Researcher: A tyrosine, flanked by a lysine and another tyrosine, marks the site on our target, a cytidylate kinase-like family protein from Bacillota.

Target sequence: MSRLIITIGRQYGSGGKEIGKKLAKRLAIPFYGKEELMKLAKEKSGYEEVSCFYEEQPINSLLYAIAMNQEEGCRGKRAFDRIRKLCENQSCVLVGRCGNYVFKDDADCTSIFLYAQKSDKVNMVTKRDGVSPAKAKARIEKIEQERADFHKYYTGETWGKAEHYDLCIDTGVLGIDQTVELILDYLNLRK

Starting minibinder: GEGDERPGTPKGRRKARVAQLIEEMFDIMAILRAMPDKNSPRAQRLKAELRAKAIEALQIKAQ

Modelled complex:
């Protein structure tokens, strides 16, 4: 199999993690989400050096770094370089962490953005987490703003803007499994 | 009101000011990202402005 890098940006409650895991399993390639990246960071020296990036930490953590005059402004560069090195000699599915930007010049990369209508995201979060629709809505808005701010901070680009991705899918229309099938079909067409 | 974030309330005005500061910081970062010399006197002034805005945002959030 030729090297394949799949990056998944995602709205909260769009099923992005589950879709990414299923896709990685179907392709028999490694999956890298938060848990996987944090495990790798703990196994190597310099964990704190990139931990805020791997956690997709909120803007408050980034504000503290700026306020403390941490002029090693290549902190994002180091995080990007570690992600690139992780995938330089292997295929993978990477969720979040500015993957579409990190691999924008990699010919083996297919970048995907997963979204859903607000009502579909509220229903998923309500059912999954056992919270009221109002609480689900607030959580969605908070987390999506944090992802937008994180992406803007590290890349200068707008999170979820269609032209920054090869394929954008409304997962509320197809559901998890059919979205995985659509992605597999798209990958075949790109060959 | 208490914990009220509606526009025009004290908490709402603080939230709006923080959002404005964050957007201004992103604008400065875009300028810095495009600069060929990130250590020029102009770049250093922009970095100082960026730091000042981050400090202000954190101070407001601590209120």
């Amino acid at each position: 199999m030729s090297r394949l890098i799949i990056t998944i940006g995602r709205q909260y409650g769009s099923g992005g993690k589950e879709i990414g895991k299923k896709l990685a399993k179907r392709l028999a390639i490694p999956f890298y989400g938060k848990e996987e990246l944090m495990k790798l960071a703990k196994e190597k020296s310099g964990y704190e050096e990139v931990s805020c990036f791997y956690e997709e930490q909120p803007i408050n953590s980034l504000l503290y770094a700026i306020a403390m005059n941490q002029e090693e402004g290549c902190r994002g560069k180091r995080a990007f370089d570690r992600i690139r090195k992780l995938c330089e000699n292997q295929s993978c599915v990477l969720v979040g962490r500015c993957g579409n930007y990190v691999f924008k010049d990699d010919a083996d990369c297919t970048s995907i953005f997963l979204y859903a209508q607000k009502s579909d995201k509220v229903n998923m979060v309500t059912k999954r987490d056992g919270v009221s629709p109002a609480k689900a809505k607030a959580r969605i808005e908070k987390i999506e703003q944090e992802r937008a701010d994180f992406h803007k901070y590290y890349t200068g680009e707008t999170w979820g803007k269609a032209e920054h991705y090869d394929l954008c899918i409304d997962t509320g229309v197809l559901g998890i499994d059919q979205t995985v099938e659509l992605i597999l079909d798209y990958l075949n067409l790109r060959k | 009101g208490e914990g009220d974030e509606r526009p025009g309330t004290p908490k709402g005005r603080r939230k709006a000011r923080v959002a404005q500061l964050i957007e201004e910081m992103f604008d400065i970062m875009a300028i810095l990202r495009a600069m060929p010399d990130k250590n020029s006197p102009r770049a250093q002034r922009l970095k100082a402005e960026l730091r000042a805005k981050a400090i202000e945002a954190l101070q407001i959030k601590a209120q």

Modeller: Every structure and binding effect here is inferred by computation, not observed. That tyrosine is the target's Tyr153. The binder's first helix lies against it, while the second covers the target's stretch from Asn60 to Asn69.

Researcher: Does p.Phe26Met/p.Arg51Met in the binder tend to improve or spoil binding?

Modeller: It is predicted to spoil it badly, leaving no reliable pose. Phe26 rests on the target's Asp149, Lys152 and Tyr153, and Arg51 hydrogen-bonds to target Asn69. Methionine replaces neither the ring nor the hydrogen-bond donor, so either loss could matter.

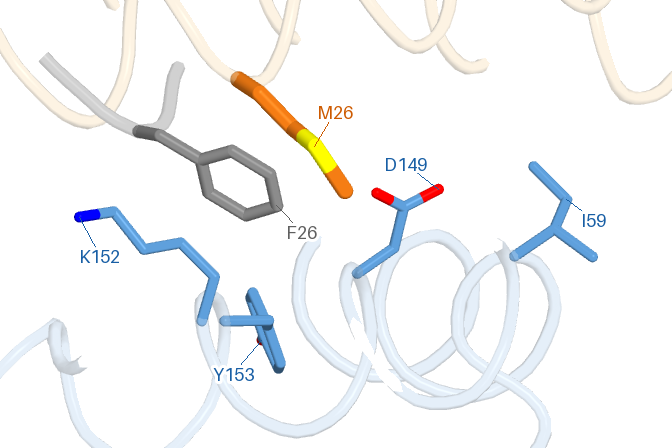
p.Phe26Met, old side chain gray and new orange, with target Ile59, Asp149, Lys152 and Tyr153 in blue. The close-ups each come from a single predicted structure, whose polar contacts are dashed; the discussion ignores those that don't recur across predictions.

Researcher: True or false: p.Phe26His/p.Met29Tyr/p.Ile55Leu makes a weaker binder.

Modeller: True, far weaker in prediction, with no dependable placement. Histidine makes position 26 more polar, tyrosine may crowd target Tyr153 where Met29 fits, and leucine reshapes the contact with target Ala67.

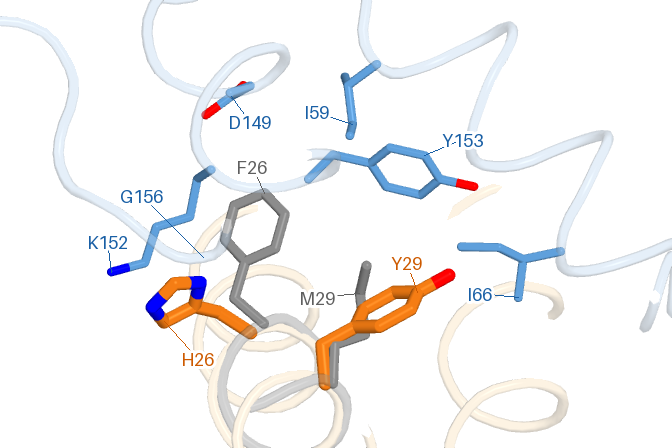
p.Phe26His/p.Met29Tyr overlaid on the parent's pose, near target Lys152 and Tyr153.

Researcher: In which direction does p.Ile22Leu/p.Leu50Lys push binding?

Modeller: Upward, as modelled, so this design becomes the parent. Leu22 keeps target Ile59 and adds Leu63. Lys50 still lies against target Ile66, while its charged tip pairs with Glu71. Both plausibly help.

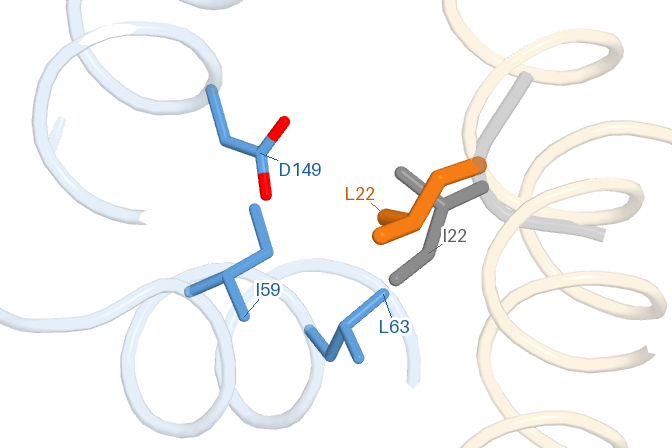
p.Ile22Leu beside target Ile59, Leu63 and Asp149.

Researcher: Describe the change in predicted affinity from p.Arg33Leu/p.Ile55Leu/p.Leu58Met.

Modeller: Predicted affinity falls. Position 33 trades a hydrogen bond to the target's Tyr153 backbone for packing on Thr155. Leu55 only grazes target Ala67, and position 58 moves from target Leu63 to Tyr64. Leu22 also loses its packing, suggesting a looser fit overall.

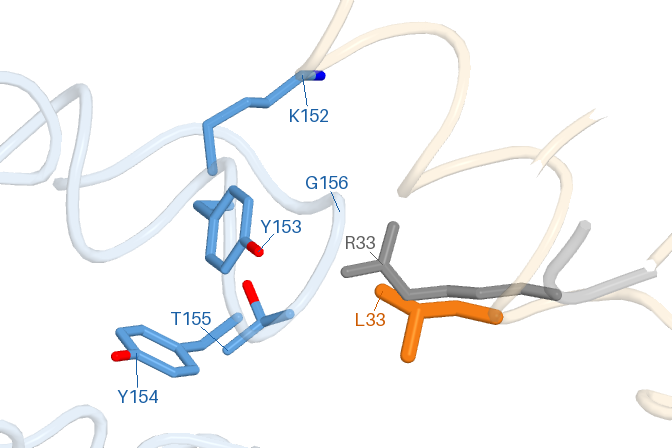
p.Arg33Leu beside the target segment from Lys152 to Gly156.

Researcher: Would p.Leu22Glu/p.Met29Gln/p.Arg33Gly hurt the binder's grip?

Modeller: Yes, severely, the prediction says, and no convincing pose emerges. Glutamate brings charge to the target's nonpolar Ile59 and Leu63, glutamine makes the contact with target Tyr153 polar, and glycine removes the side chain bonding to that tyrosine's backbone.

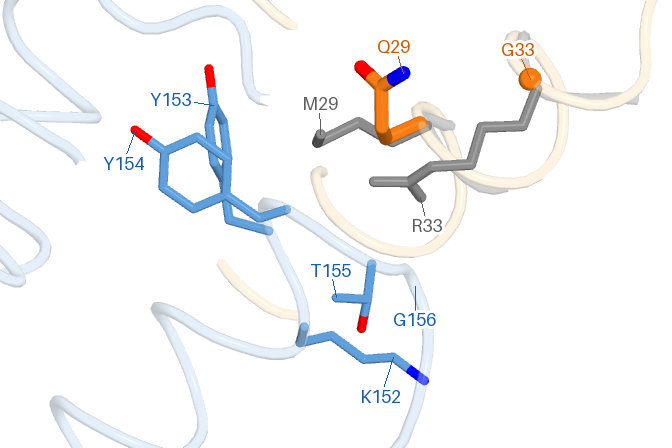
p.Arg33Gly/p.Met29Gln overlaid on the parent's pose, near target Tyr153 and its neighbors.

Researcher: Does p.Ile60Thr/p.Lys61Arg weaken the interaction?

Modeller: No, the computed interaction tightens, and both mutations carry forward. Binder position 60 has no steady contact either way. Arg61, like the lysine, packs against and hydrogen-bonds to target Asn60. Binder Ala54 gains target Leu63 and Leu58 gains target Asn60, so the second helix may sit more snugly.

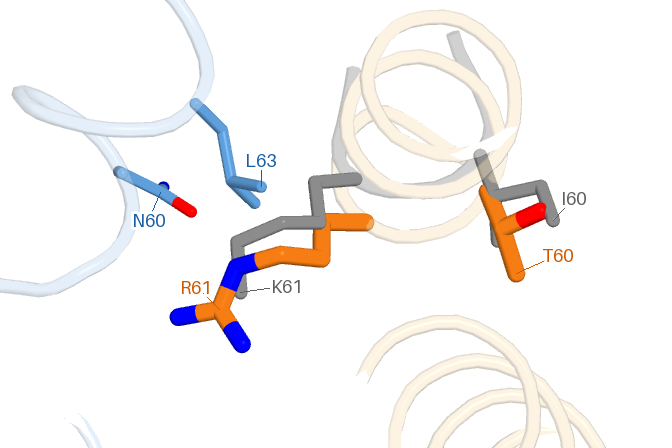
p.Lys61Arg/p.Ile60Thr with target Asn60 and Leu63.

Researcher: Does p.Gly3Glu/p.Ala57Leu/p.Gln59Glu improve binding or spoil it?

Modeller: It is expected to improve it, giving a new parent. Leu57 packs against target Leu63, which alanine hardly reaches, while neither glutamate makes a steady contact. The pose shifts: binder Leu22 leaves the target's Ile59 and Leu63 for Asp149, Lys15 hydrogen-bonds to target Gln145, and Ala19 meets target Lys152. Met25 loses target Ile66. The larger leucine may drive this, but it is not isolated.

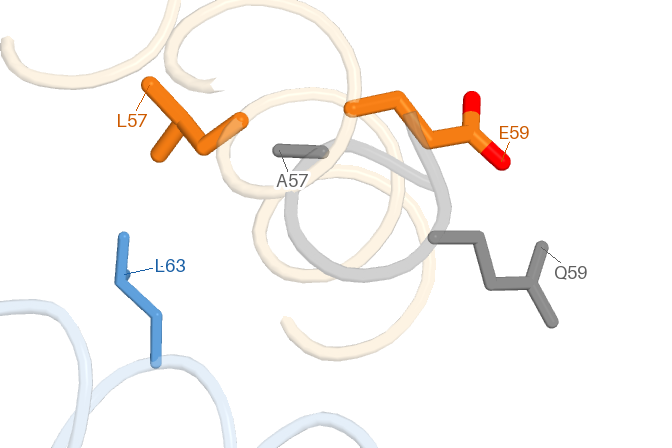
p.Ala57Leu/p.Gln59Glu with target Leu63.

Researcher: True or false: p.Leu57Ala/p.Arg61Lys weakens binding.

Modeller: True, predicted binding weakens. Ala57 scarcely reaches target Leu63. Lys61 keeps target Asn60 but lacks the parent arginine's packing on Ile59 and salt bridge to Asp149. The first helix slips back toward its earlier contacts although both glutamates remain, so they do not suffice to hold the new pose.

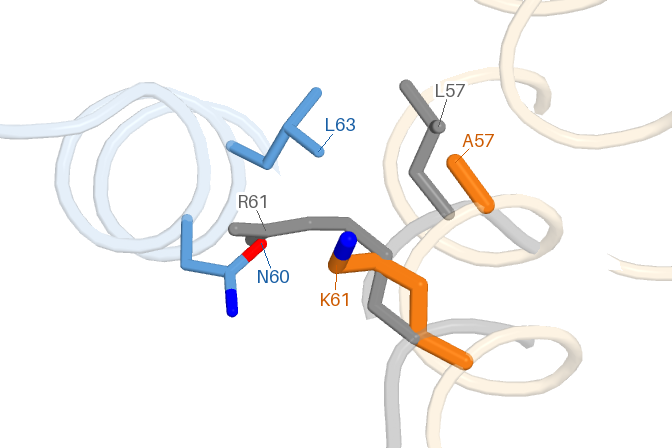
p.Arg61Lys/p.Leu57Ala with target Asn60 and Leu63, the parent overlaid on the new pose.

Researcher: Which way does p.Leu22His/p.Phe26Ser/p.Ala54Phe push binding?

Modeller: Sharply downward in prediction, with no trustworthy pose. Histidine adds polarity against target Tyr153, and serine removes the ring now covering target Tyr154, Thr155 and Gly156. Phenylalanine may not fit where Ala54 nestles against target Leu63 and Ile66.

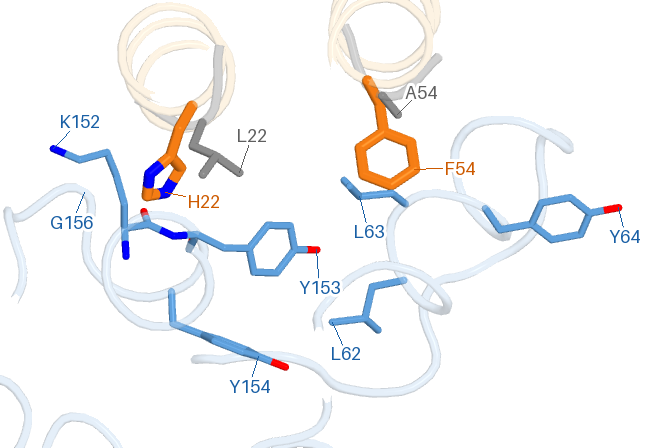
p.Ala54Phe/p.Leu22His overlaid on the parent's pose, with target residues including Leu63 and Tyr153.

Researcher: How does predicted affinity change with p.Ile55Leu/p.Leu58Ala?

Modeller: It falls steeply, and the placement becomes uncertain. Leu58 spans the target's Asn60, Leu63 and Tyr64, so alanine probably leaves a gap. Losing the isoleucine's fit on target Ala67 may contribute too.

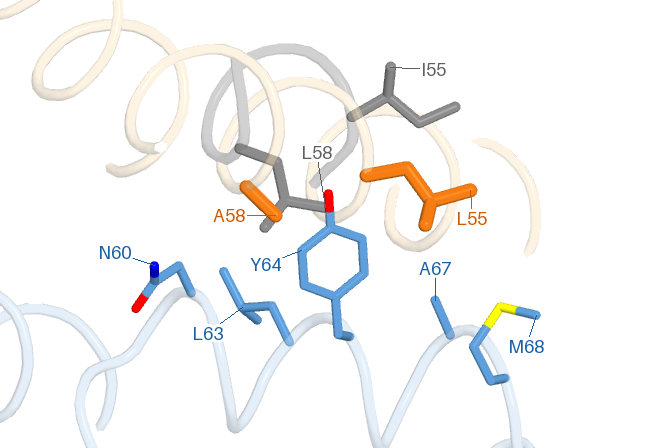
p.Leu58Ala/p.Ile55Leu near target Asn60, Leu63, Tyr64 and Ala67.

Researcher: Would p.Leu22Ile/p.Lys50Leu/p.Arg61Lys hurt the grip?

Modeller: Yes, the expected grip is far weaker, without a credible pose. Leucine cannot keep Lys50's salt bridge, now to target Glu72, and the shorter Lys61 may miss target Asp149. All three residues occur in the starting design, so their value seems to depend on their surroundings.

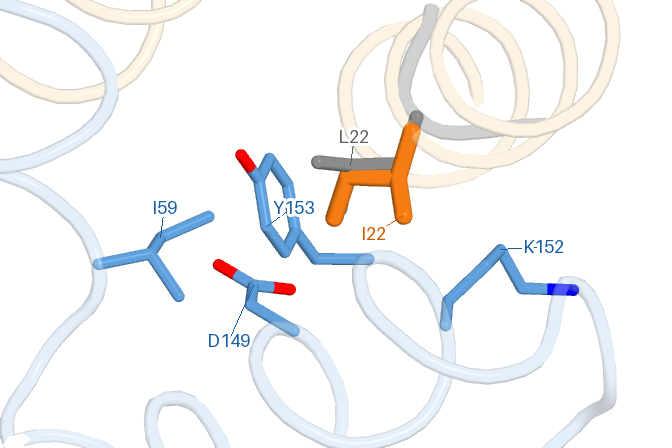
p.Leu22Ile overlaid on the parent's pose, near target Asp149, Lys152 and Tyr153.

Researcher: Does p.Leu22Phe/p.Met29Arg weaken the interaction?

Modeller: Yes, greatly, as computed. Phe22 keeps leucine's partners and adds target Ile59, while Arg29 stays on target Tyr153 and hydrogen-bonds to its backbone. Yet binder Lys15, Ala19 and Leu58 lose target Gln145, Lys152 and Asn60, respectively. The extra bulk may prop the interface open.

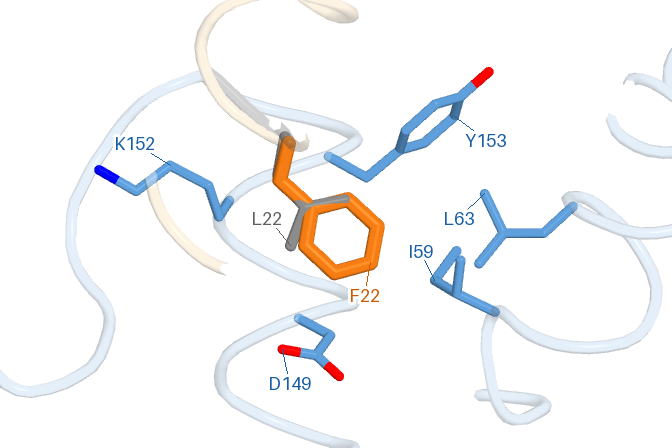
p.Leu22Phe among target Ile59, Leu63, Asp149, Lys152 and Tyr153.

Researcher: Does p.Ala19Lys/p.Leu22Phe/p.Glu23Arg tend to improve or spoil binding?

Modeller: It is predicted to spoil it considerably. Ala19 touches target Lys152 and Glu23 forms a salt bridge with it. Their positive replacements make no steady contact, plausibly through repulsion. The pose shifts, Phe22 moves to target Ile59 and Leu63, and Lys15 loses target Gln145.

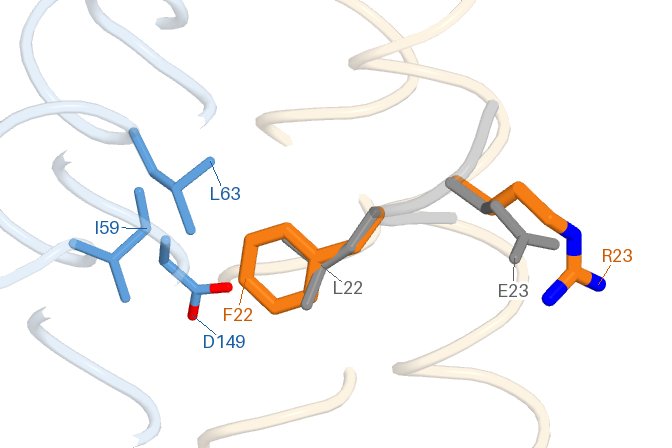
p.Leu22Phe/p.Glu23Arg with target Ile59, Leu63 and Asp149, the parent overlaid on the new pose.

Researcher: True or false: p.Met25Leu/p.Ile55Met/p.Leu57Trp makes a weaker binder.

Modeller: True, by prediction. Leu25 keeps target Leu63 but loses Tyr153, and Met55 retains target Ala67. Trp57 spreads from target Leu63 onto Ile59 and Asn60, but the pose shifts, and binder Lys15 and Ala19 lose their partners. Tryptophan may be too large here.

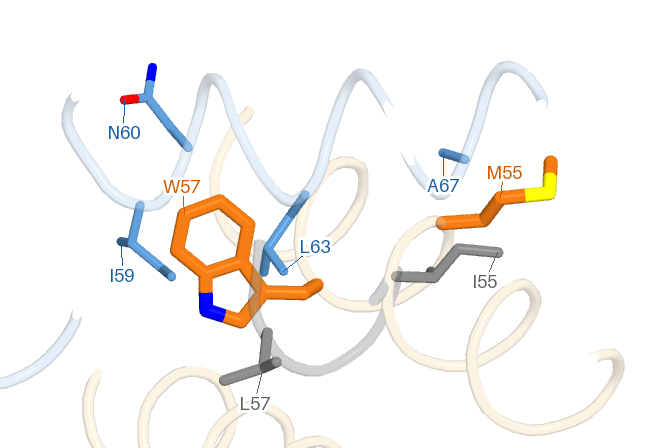
p.Leu57Trp/p.Ile55Met with target Ile59, Asn60, Leu63 and Ala67.

Researcher: In which direction does p.Lys11Leu/p.Leu22Lys push binding?

Modeller: Far downward, as modelled, with no settled pose. Lys11 only brushes target Glu141, so position 22 is the likelier cause. Lysine there replaces nonpolar packing on target Tyr153 with a charge near target Lys152.

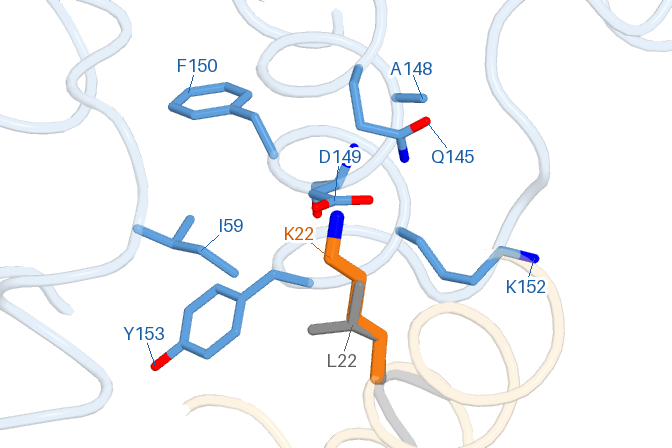
p.Leu22Lys overlaid on the parent's pose, near target Asp149, Lys152 and Tyr153.

Researcher: Which design is best overall?

Modeller: The one carrying p.Gly3Glu/p.Ile22Leu/p.Leu50Lys/p.Ala57Leu/p.Gln59Glu/p.Ile60Thr/p.Lys61Arg. Its predicted binding is far better than the start's, and its interface is confidently modelled.

Final sequence: GEEDERPGTPKGRRKARVAQLLEEMFDIMAILRAMPDKNSPRAQRLKAEKRAKAIELLETRAQ

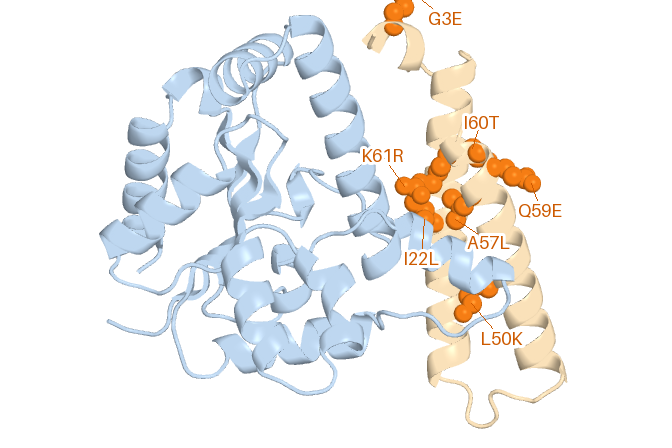
The final complex, target pale blue and binder pale orange, with side chains that differ from the start as orange spheres.

Researcher: What does this target want from a binder?

Modeller: The predictions favor a nonpolar core: binder Leu22, Met25 and Met29 around target Tyr153, with Phe26's ring on target residues 154 to 156. On the second helix, they favor small Ala54 and medium-sized Leu57 and Leu58 around target Leu63, with Ile55 on target Ala67.

Around that core, they favor matching polar partners: binder Glu23 for target Lys152, Lys50 for Glu72, Arg61 for Asn60 and Asp149, and Lys15 for Gln145.

They disfavor charge or rings at binder position 22, losing the ring at 26, aromatic bulk at 54 or 57, shrinking 58, and positive charge facing target Lys152. Every design changes several residues together, so each single-position preference remains an inference.